The target is 3-oxoacyl-[acyl-carrier-protein] reductase from rosids.

Target sequence: MAILINCAGFLDPKYPSLSETALEDFEKTFRTNTRGAFICCKEAAKRVVRGGGGRIIMMSTSQVGALSPGYGIYTASKAAVETMVRVLAKELKGSQITANCVAPGTIATEMFYAGKSDETVKMLASASPMGRIGEPKDVAEIVGFLAGDGGEWINGQVIRTNGGLVV

Starting binder sequence: SSPQMLLIDFDKNTVYAFDEDGEYTSAEIDDLSFSKLILYPGEAMLLFEDKYYYADDDGKLRVVDREDYGN

Predicted starting complex, target first:
């Protein structure tokens, strides 16, 4: 049985530096991203089957590796999520459950394309060593693999799926 | 506002939205599969077979047809 958790990310649209981030935005970011993920992890741990084949998969972001200025509190909130999942994997000792994160880069959804010029899309595609923007299928394939029998030996890991954009 | 997050249970074909107190609303998704699921990283939203499933500002699950979303 696989449980997939996709948490919202509050990202301040003004991209403030850490020193300029308002306390209110810090609180909102952690409440949304980190507390939310914590609640989901607790619930997943209660629901997931024990004794073999159990899977907890948390969606993170490659931004945790990119460390872009203006993303400081957002990035910190997601790093906390990744750490909670790594701890959870160890705490589930004896259950035969794996707990992992999948951390995508840029994914070409219809929302991604909205309001972007062809030139902007080409620039974003060229930033990746693979020369393209990721697609929903690229994420789904990894999630499906982690959820299946072949994923059993991957446990407590953060798998970045970003075409090499972030290493 | 409430945390906005989705939990997707592929065994029960059910999506959940939780609020900050851990209370939830849910919806069943017929024939849920990884291969047809579109996730929106950084948003509490998914798209499956022409329907958006998302958590609103109160942490409640909303389901809307794709063609009606945003209008």
């Amino acid at each position: 049985m696989a449980i997939l958790i996709n948490c919202a990310g509050f990202l301040d649209p003004k991209y403030p530096s850490l020193s300029e981030t308002a306390l209110e935005d810090f609180e909102k970011t952690f409440r949304t991203n980190t507390r939310g993920a914590f609640i989901c992890c607790k619930e997943a741990a209660k629901r997931v089957v024990r004794g073999g084949g159990g899977r907890i998969i948390m969606m993170s972001t490659s931004q945790v590796g990119a460390l872009s200025p203006g993303y400081g509190i957002y990035t910190a909130s997601k790093a906390a999520v990744e750490t909670m999942v790594r701890v959870l994997a160890k705490e589930l000792k004896g259950s035969q459950i794996t707990a992992n994160c999948v951390a995508p880069g840029t994914i070409a959804t219809e929302m991604f394309y909205a309001g972007k010029s062809d030139e902007t899309v080409k620039m974003l595609a060229s930033a990746s060593p693979m020369g393209r923007i990721g697609e929903p299928k690229d994420v789904a394939e990894i999630v499906g693999f982690l959820a299946g029998d072949g994923g059993e030996w991957i446990n407590g890991q953060v798998i970045r799926t970003n075409g090499g954009l972030v290493v | 506002s409430s945390p906005q997050m989705l939990l997707i249970d592929f065994d029960k074909n059910t999506v959940y939205a939780f609020d900050e107190d851990g209370e939830y609303t849910s919806a069943e998704i017929d024939d849920l599969s990884f291969s047809k699921l579109i996730l929106y990283p950084g948003e509490a939203m998914l798209l499956f077979e022409d329907k958006y499933y998302y958590a609103d500002d109160d942490g409640k699950l909303r389901v809307v047809d794709r063609e009606d979303y945003g209008n």

Every structure and every statement about binding here comes from computation; nothing has been measured at the bench.

## Step 1: Gln4 and Met5

Q: In the starting design, which serves as the first reference, Gln4 sits in a loop and shares a backbone-to-backbone hydrogen bond with the target's Ala8. Met5, opening strand 1, rests against the target's Cys7, Gly36, Ile39 and Cys40. What happens to predicted affinity when Gln4→Arg and Met5→Pro are introduced together?

A: Predicted affinity holds about steady, and the reference stays as it was. Arg4 has no lasting contact with the target, while Pro5 keeps Cys7, Gly36 and Cys40 but loses Ile39. Binder residues Phe18 and Glu43 pick up new neighbors, Cys40 and Met111, which may offset the losses, though the contacts don't settle it.

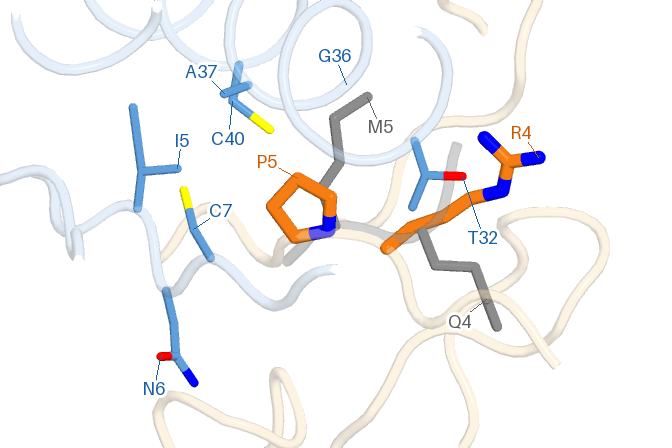
Gln4→Arg and Met5→Pro near the target's Cys7, Gly36 and Cys40, with the old side chains in gray, the new ones in orange and the target's residues in blue. These views use one predicted model apiece and draw its polar contacts as dashes; the text goes by what most predictions agree on, which may be fewer bonds.

## Step 2: Asp11

Q: Asp11, in a binder loop, lies against the target's Met1. Which label suits Asp11→Ile in the predictions: beneficial, detrimental or neutral?

A: Detrimental, by a plain margin, so the reference keeps Asp11. Yet Ile11 still lies against Met1, and Asp9 and Tyr24 of the binder even gain contacts with Met1 and Arg47. A greasy side chain beside methionine sounds sensible, and the contacts don't explain why it is predicted to do worse.

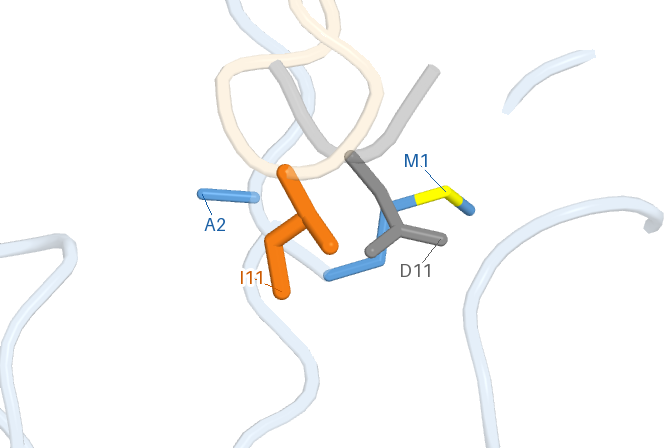
Asp11→Ile beside the target's Met1 and Ala2.

## Step 3: Glu67

Q: Glu67 sits in a loop near the binder's end, with no lasting contact to the target. Does Glu67→Lys, a full reversal of charge, bring about stronger predicted binding than the reference?

A: No; predicted binding roughly matches the reference, which is retained. Lys67 doesn't touch the target either, and the one gain is elsewhere, where the binder's Phe10 meets Ala2. The likely reason is distance: a charge this far from the target has little to act on.

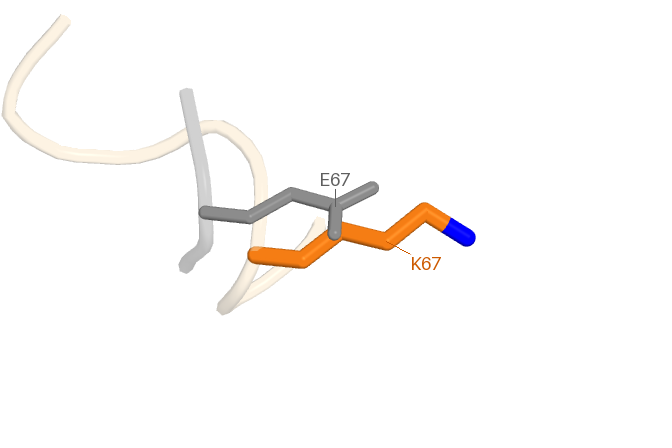
Glu67→Lys, with no target residue close enough to be drawn.

## Step 4: Leu6 and Glu20

Q: Leu6, in strand 1, pairs backbone to backbone with the target's Asn6. Glu20, in a loop, forms a salt bridge with Arg31 and a backbone hydrogen bond to Arg35. Imagine a binder that differs from the reference only by Leu6→Gly and Glu20→Asp. How would its predicted affinity compare?

A: It is predicted to be lower than the reference's, which carries on unchanged. Gly6 loses the steady pairing with Asn6. Asp20 still bonds to Arg35, but its salt bridge now goes to Arg35 instead of Arg31. Glycine's flexibility may loosen the strand, though the two changes can't be separated.

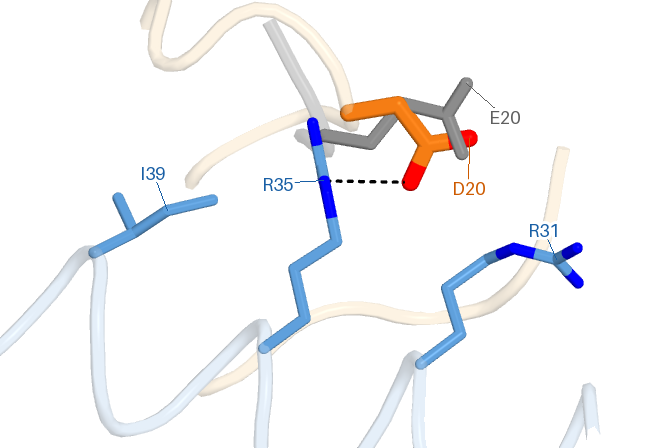
Glu20→Asp near the target's Arg31, Arg35 and Ile39.

## Step 5: Ala44

Q: Ala44 sits in a loop, its small side chain against the target's Ala8. What is the impact of Ala44→Leu on the predicted strength of this binder?

A: Predicted binding strength drops sharply, and the reference keeps Ala44. Leu44 still meets Ala8, but the binder's Gln4 loses its backbone bond with that same residue, Pro3 leaves Gly36 and Phe10 leaves Leu4. The likely reason is size: the larger side chain seems to crowd a tight spot and disturb its neighbors.

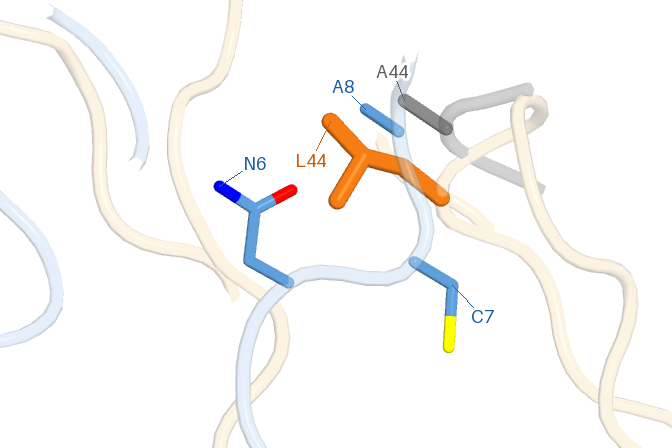
Ala44→Leu beside the target's Asn6, Cys7 and Ala8.

## Step 6: Leu6 and Leu37

Q: Leu6 is still paired through its backbone with the target's Asn6, and Leu37, in a loop, only grazes Leu4. What happens to predicted affinity when Leu6→Tyr and Leu37→Thr go in together?

A: It falls steeply, and neither change is kept. The binder settles in a shifted position: Tyr6 now pairs with Ile5 instead of Asn6 and leans on Cys7, while Thr37 has no steady contact. Met5 loses Cys7 and Gly36. Tyrosine's bulk may help push the strand out of place, but Thr37 could share the blame.

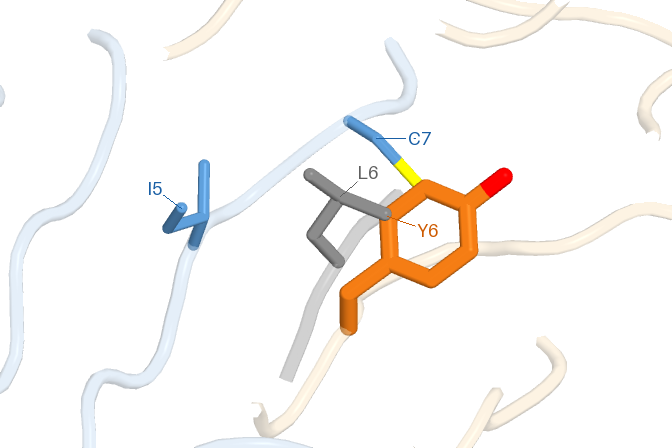
Leu6→Tyr near the target's Ile5 and Cys7, with the old binder laid onto the new pose.

## Step 7: Tyr40 and Met45

Q: Tyr40, in strand 4, lies against the target's Thr109 and Met111. Met45, in strand 5, also touches Met111 and makes a backbone hydrogen bond to Asn6. Are Tyr40→Leu and Met45→His, taken together, predicted to be beneficial, detrimental or neutral?

A: Detrimental, plainly so, and the reference stands. Leu40 keeps Thr109 and His45 keeps the bond to Asn6, but both lose Met111. The likely reason is the loss of nonpolar and aromatic contact around that methionine, even though the binder's Glu43 now reaches it. Which change costs more is unknown.

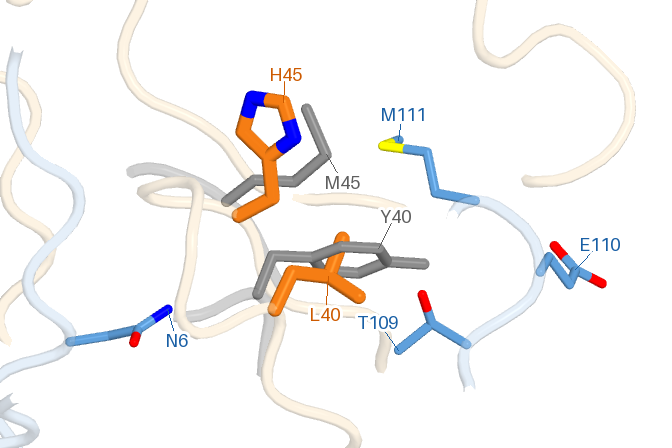
Tyr40→Leu and Met45→His near the target's Asn6, Thr109 and Met111.

## Step 8: Phe18

Q: Phe18, in strand 2, sets its ring against the target's Ile39 and Glu43. Does Phe18→Arg bring about stronger predicted binding than the reference?

A: No, predicted binding weakens greatly, and Phe18 stays in the reference. Arg18 only brushes Ile39 and makes no steady contact with Glu43, despite their opposite charges. Contacts made by Met5, Leu7 and Phe10 also disappear. The likely reason is that a charged, flexible chain can't replace the ring's nonpolar contact with Ile39.

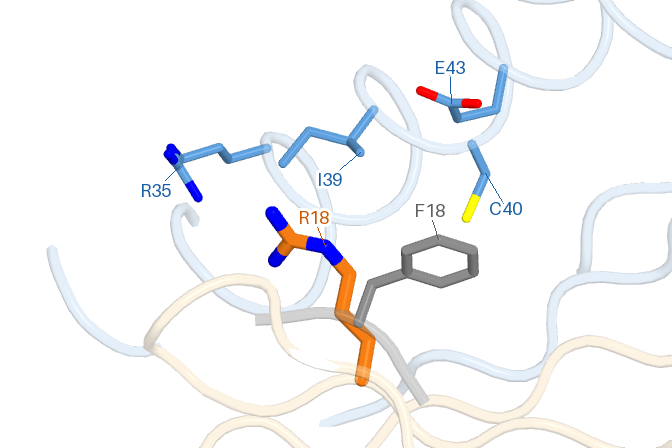
Phe18→Arg near the target's Ile39, Cys40 and Glu43.

## Step 9: Ile38

Q: Ile38, in strand 4, rests against the target's Pro136. Imagine a binder that differs from the reference only by Ile38→Glu. How would its predicted affinity compare?

A: It is predicted to be higher, so Glu38 joins the reference. Glu38 still rests against Pro136, so that contact survives the switch from greasy to charged. Elsewhere, Ser1 gains a backbone hydrogen bond to Arg31, Pro3 trades Gly36 for Thr32, and Gln4 now lies against Ala8. How Glu38 leads to these distant gains isn't clear from the contacts.

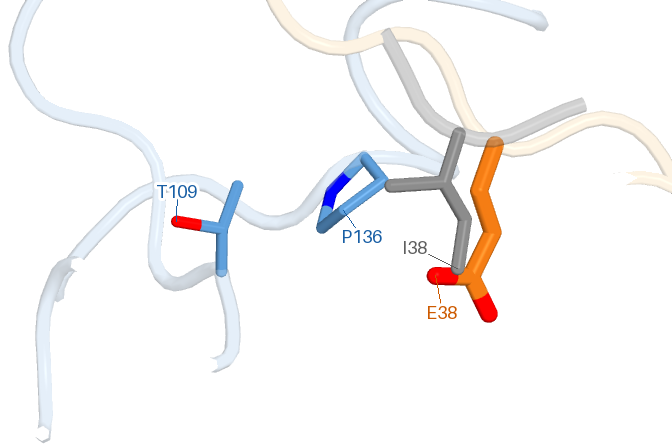
Ile38→Glu near the target's Thr109 and Pro136.

## Step 10: Gln4 and Leu7

Q: In the new reference, Gln4 both bonds to the target's Ala8 through its backbone and lies against it. Leu7, in strand 1, reaches Ile3, Ile5, Glu43 and Ala44. What is the impact of Gln4→Val with Leu7→Val on predicted binding strength?

A: Predicted binding strength decreases, and the reference keeps both original residues. Val4 merely skims Ala8, and Val7 has only slight contact with Ile3, Leu4 and Ile5. The likely reason is reach, since valine is shorter than leucine, but the paired change leaves the share of each open.

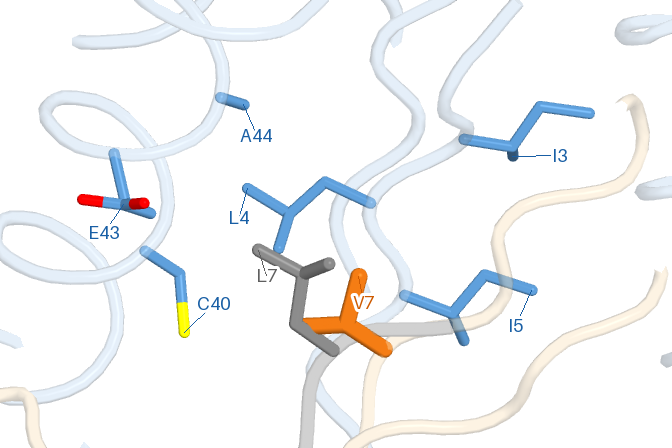
Leu7→Val near the target's Ile3, Ile5, Glu43 and Ala44.

## Step 11: Ser1 and Tyr24

Q: Ser1, at the start of the binder, makes a backbone hydrogen bond to the target's Arg31. Tyr24, in strand 3, passes close to Arg47 without a firm contact. What happens to predicted affinity when Ser1→Leu and Tyr24→Ala are introduced?

A: It falls by a large margin, and both changes are dropped. Leu1 loses the bond and only skirts Arg31, and Ala24 touches nothing. Pro3 also leaves Thr32, and Leu7 leaves Ile5. These losses agree with the fall, but they don't show which change drives it.

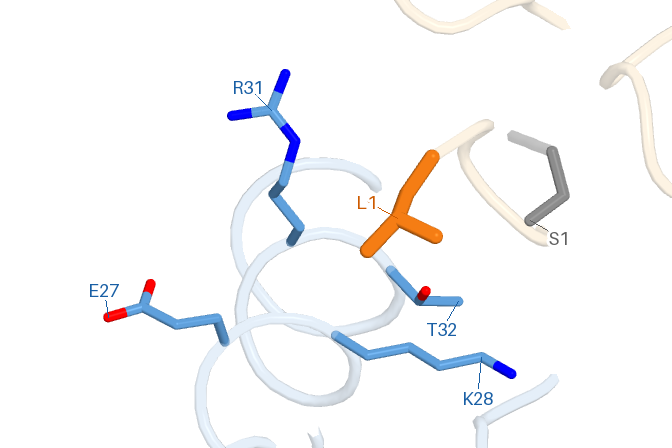
Ser1→Leu near the target's Arg31 and Thr32, with the old binder laid onto the new pose.

## Step 12: Gln4 and Glu23

Q: Gln4 still bonds to and lies against the target's Ala8, while Glu23, in strand 3, has no steady contact. Which label fits Gln4→Arg with Glu23→Asn in the predictions: beneficial, detrimental or neutral?

A: Beneficial, and the reference now carries Arg4 and Asn23. Arg4 keeps both contacts with Ala8, unlike in step 1, where it came with Pro5. Asn23 still touches nothing. The gains lie elsewhere: Glu20 meets Ile39, and Gly42 makes a backbone hydrogen bond to Asn6. The contacts don't show which change deserves credit.

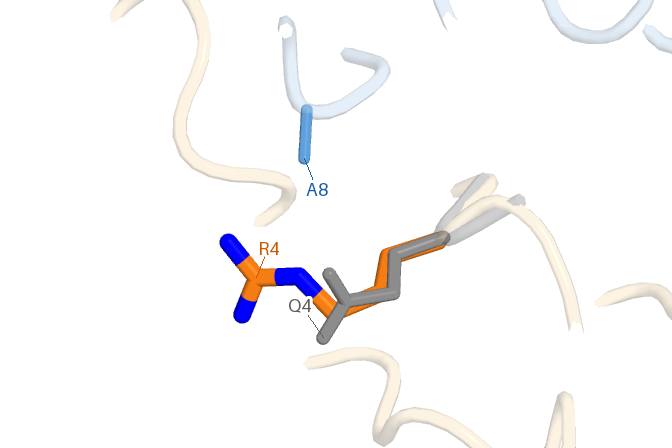
Gln4→Arg beside the target's Ala8.

## Step 13: Phe10 and Ala44

Q: Phe10, in a loop, pairs its backbone with the target's Ala2 and lays its ring against Ala2 and Leu4. Ala44 now touches Cys7 and Ala8. Do Phe10→Met and Ala44→Gly bring about stronger predicted binding than the reference?

A: No, predicted binding weakens, and the reference is unchanged. Met10 keeps its hold on Ala2 but loses Leu4, while Gly44 has only faint contact with its neighbors. The likely reason is lost nonpolar surface at both positions, though their effects can't be told apart.

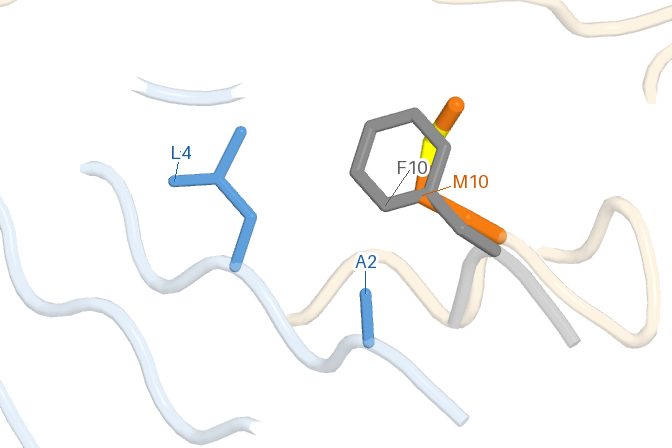
Phe10→Met near the target's Ala2 and Leu4.

## Step 14: Leu6

Q: Tyrosine returns at position 6, this time alone. Leu6 still pairs backbone to backbone with the target's Asn6. How would the predicted affinity of a binder with only Leu6→Tyr compare with the reference's?

A: It is predicted to be far lower, and Leu6 stays. Locally, Tyr6 looks good: it keeps the backbone pairing, and its side chain adds a hydrogen bond to Asn6. But Glu20 loses Ile39, Pro41 loses Ile107 and Gly42 loses its bond to Asn6. Tyrosine's bulk probably costs more around it than its new bond returns.

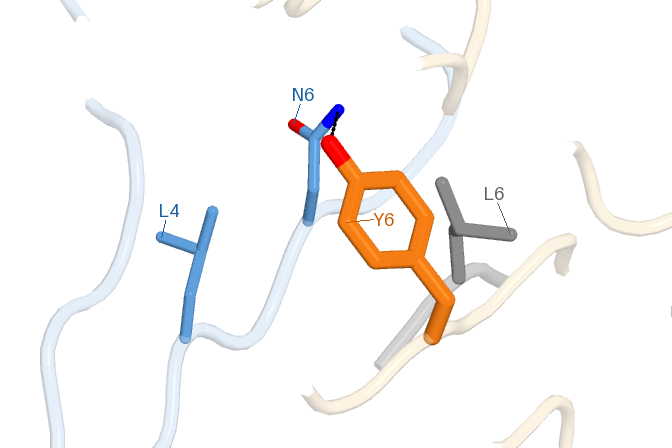
Leu6→Tyr near the target's Leu4 and Asn6.

## Step 15: Met5 and Phe10

Q: Met5 spans the target's Cys7, Gly36, Ile39 and Cys40, and Phe10 holds Ala2 and Leu4. What is the impact of Met5→Leu with Phe10→Tyr on predicted binding strength?

A: Predicted binding strength decreases sharply, and neither change is kept. Leu5 holds only Gly36 and Cys40. Tyr10 loses its backbone pairing and both neighbors, with just a faint touch on Met1. The added hydroxyl may sit poorly in a greasy spot, but Leu5 could contribute too.

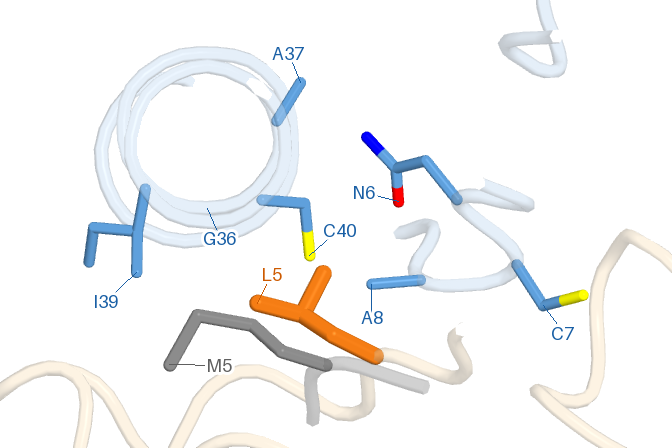
Met5→Leu near the target's Cys7, Gly36, Ile39 and Cys40.

## Step 16: Leu6 and Phe18

Q: Leu6 pairs with the target's Asn6 through its backbone, and Phe18 now lies against Glu43. What happens to predicted affinity when Leu6→Met and Phe18→Tyr are introduced?

A: It rises, and both changes enter the reference. Met6 keeps the pairing with Asn6. Tyr18 stays against Glu43 and adds a hydrogen bond to Arg47. The likely reason is that tyrosine keeps the ring while offering a polar group, though Met6 may also help.

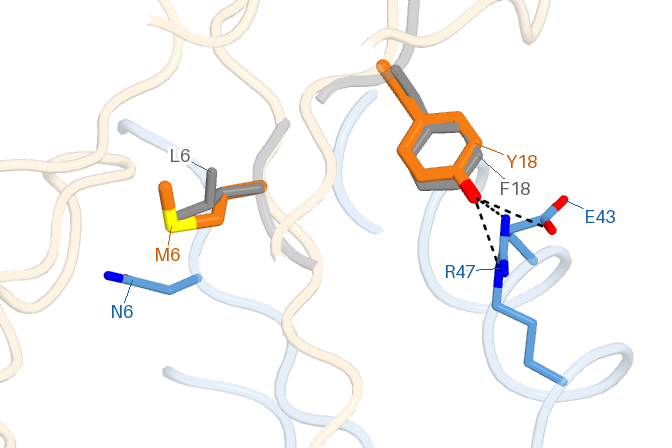
Leu6→Met and Phe18→Tyr near the target's Asn6, Glu43 and Arg47.

## What this target wants

The best design overall is the one from step 16, predicted to bind far better than the start. It carries Arg4, Met6, Tyr18, Asn23 and Glu38.

Final binder sequence: SSPRMMLIDFDKNTVYAYDEDGNYTSAEIDDLSFSKLELYPGEAMLLFEDKYYYADDDGKLRVVDREDYGN

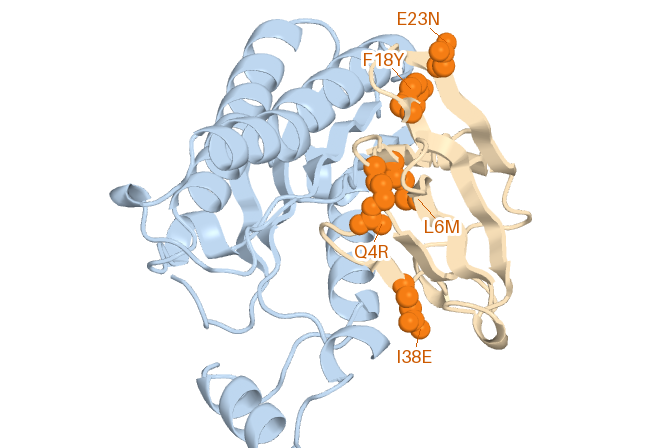
The whole final complex, with the target in pale blue, the binder in pale orange and the side chains that differ from the start as orange spheres.

Q: What do the predictions favor in a binder for this target?

A: They favor a first strand whose backbone pairs with the target's Leu4 and Asn6. Position 6 accepts leucine or methionine, but tyrosine does badly even alone. Leucine at 7 and phenylalanine at 10 supply nonpolar contact; their replacements fared worse, though always in pairs. Methionine at 5 covers the most ground, but its evidence is mixed.

Position 18 wants an aromatic ring, probably tyrosine, and not arginine. Position 44 wants a small side chain: leucine alone is costly, and glycine may be too small. Position 38 does well with glutamate against Pro136, and aspartate at 11 is better left alone. Glutamate at 20 suits Arg31 and Arg35, while position 67 looks free to vary. Above all, the predictions warn against judging a change by its own new contacts, because several costly ones kept or gained contacts locally while others were lost elsewhere.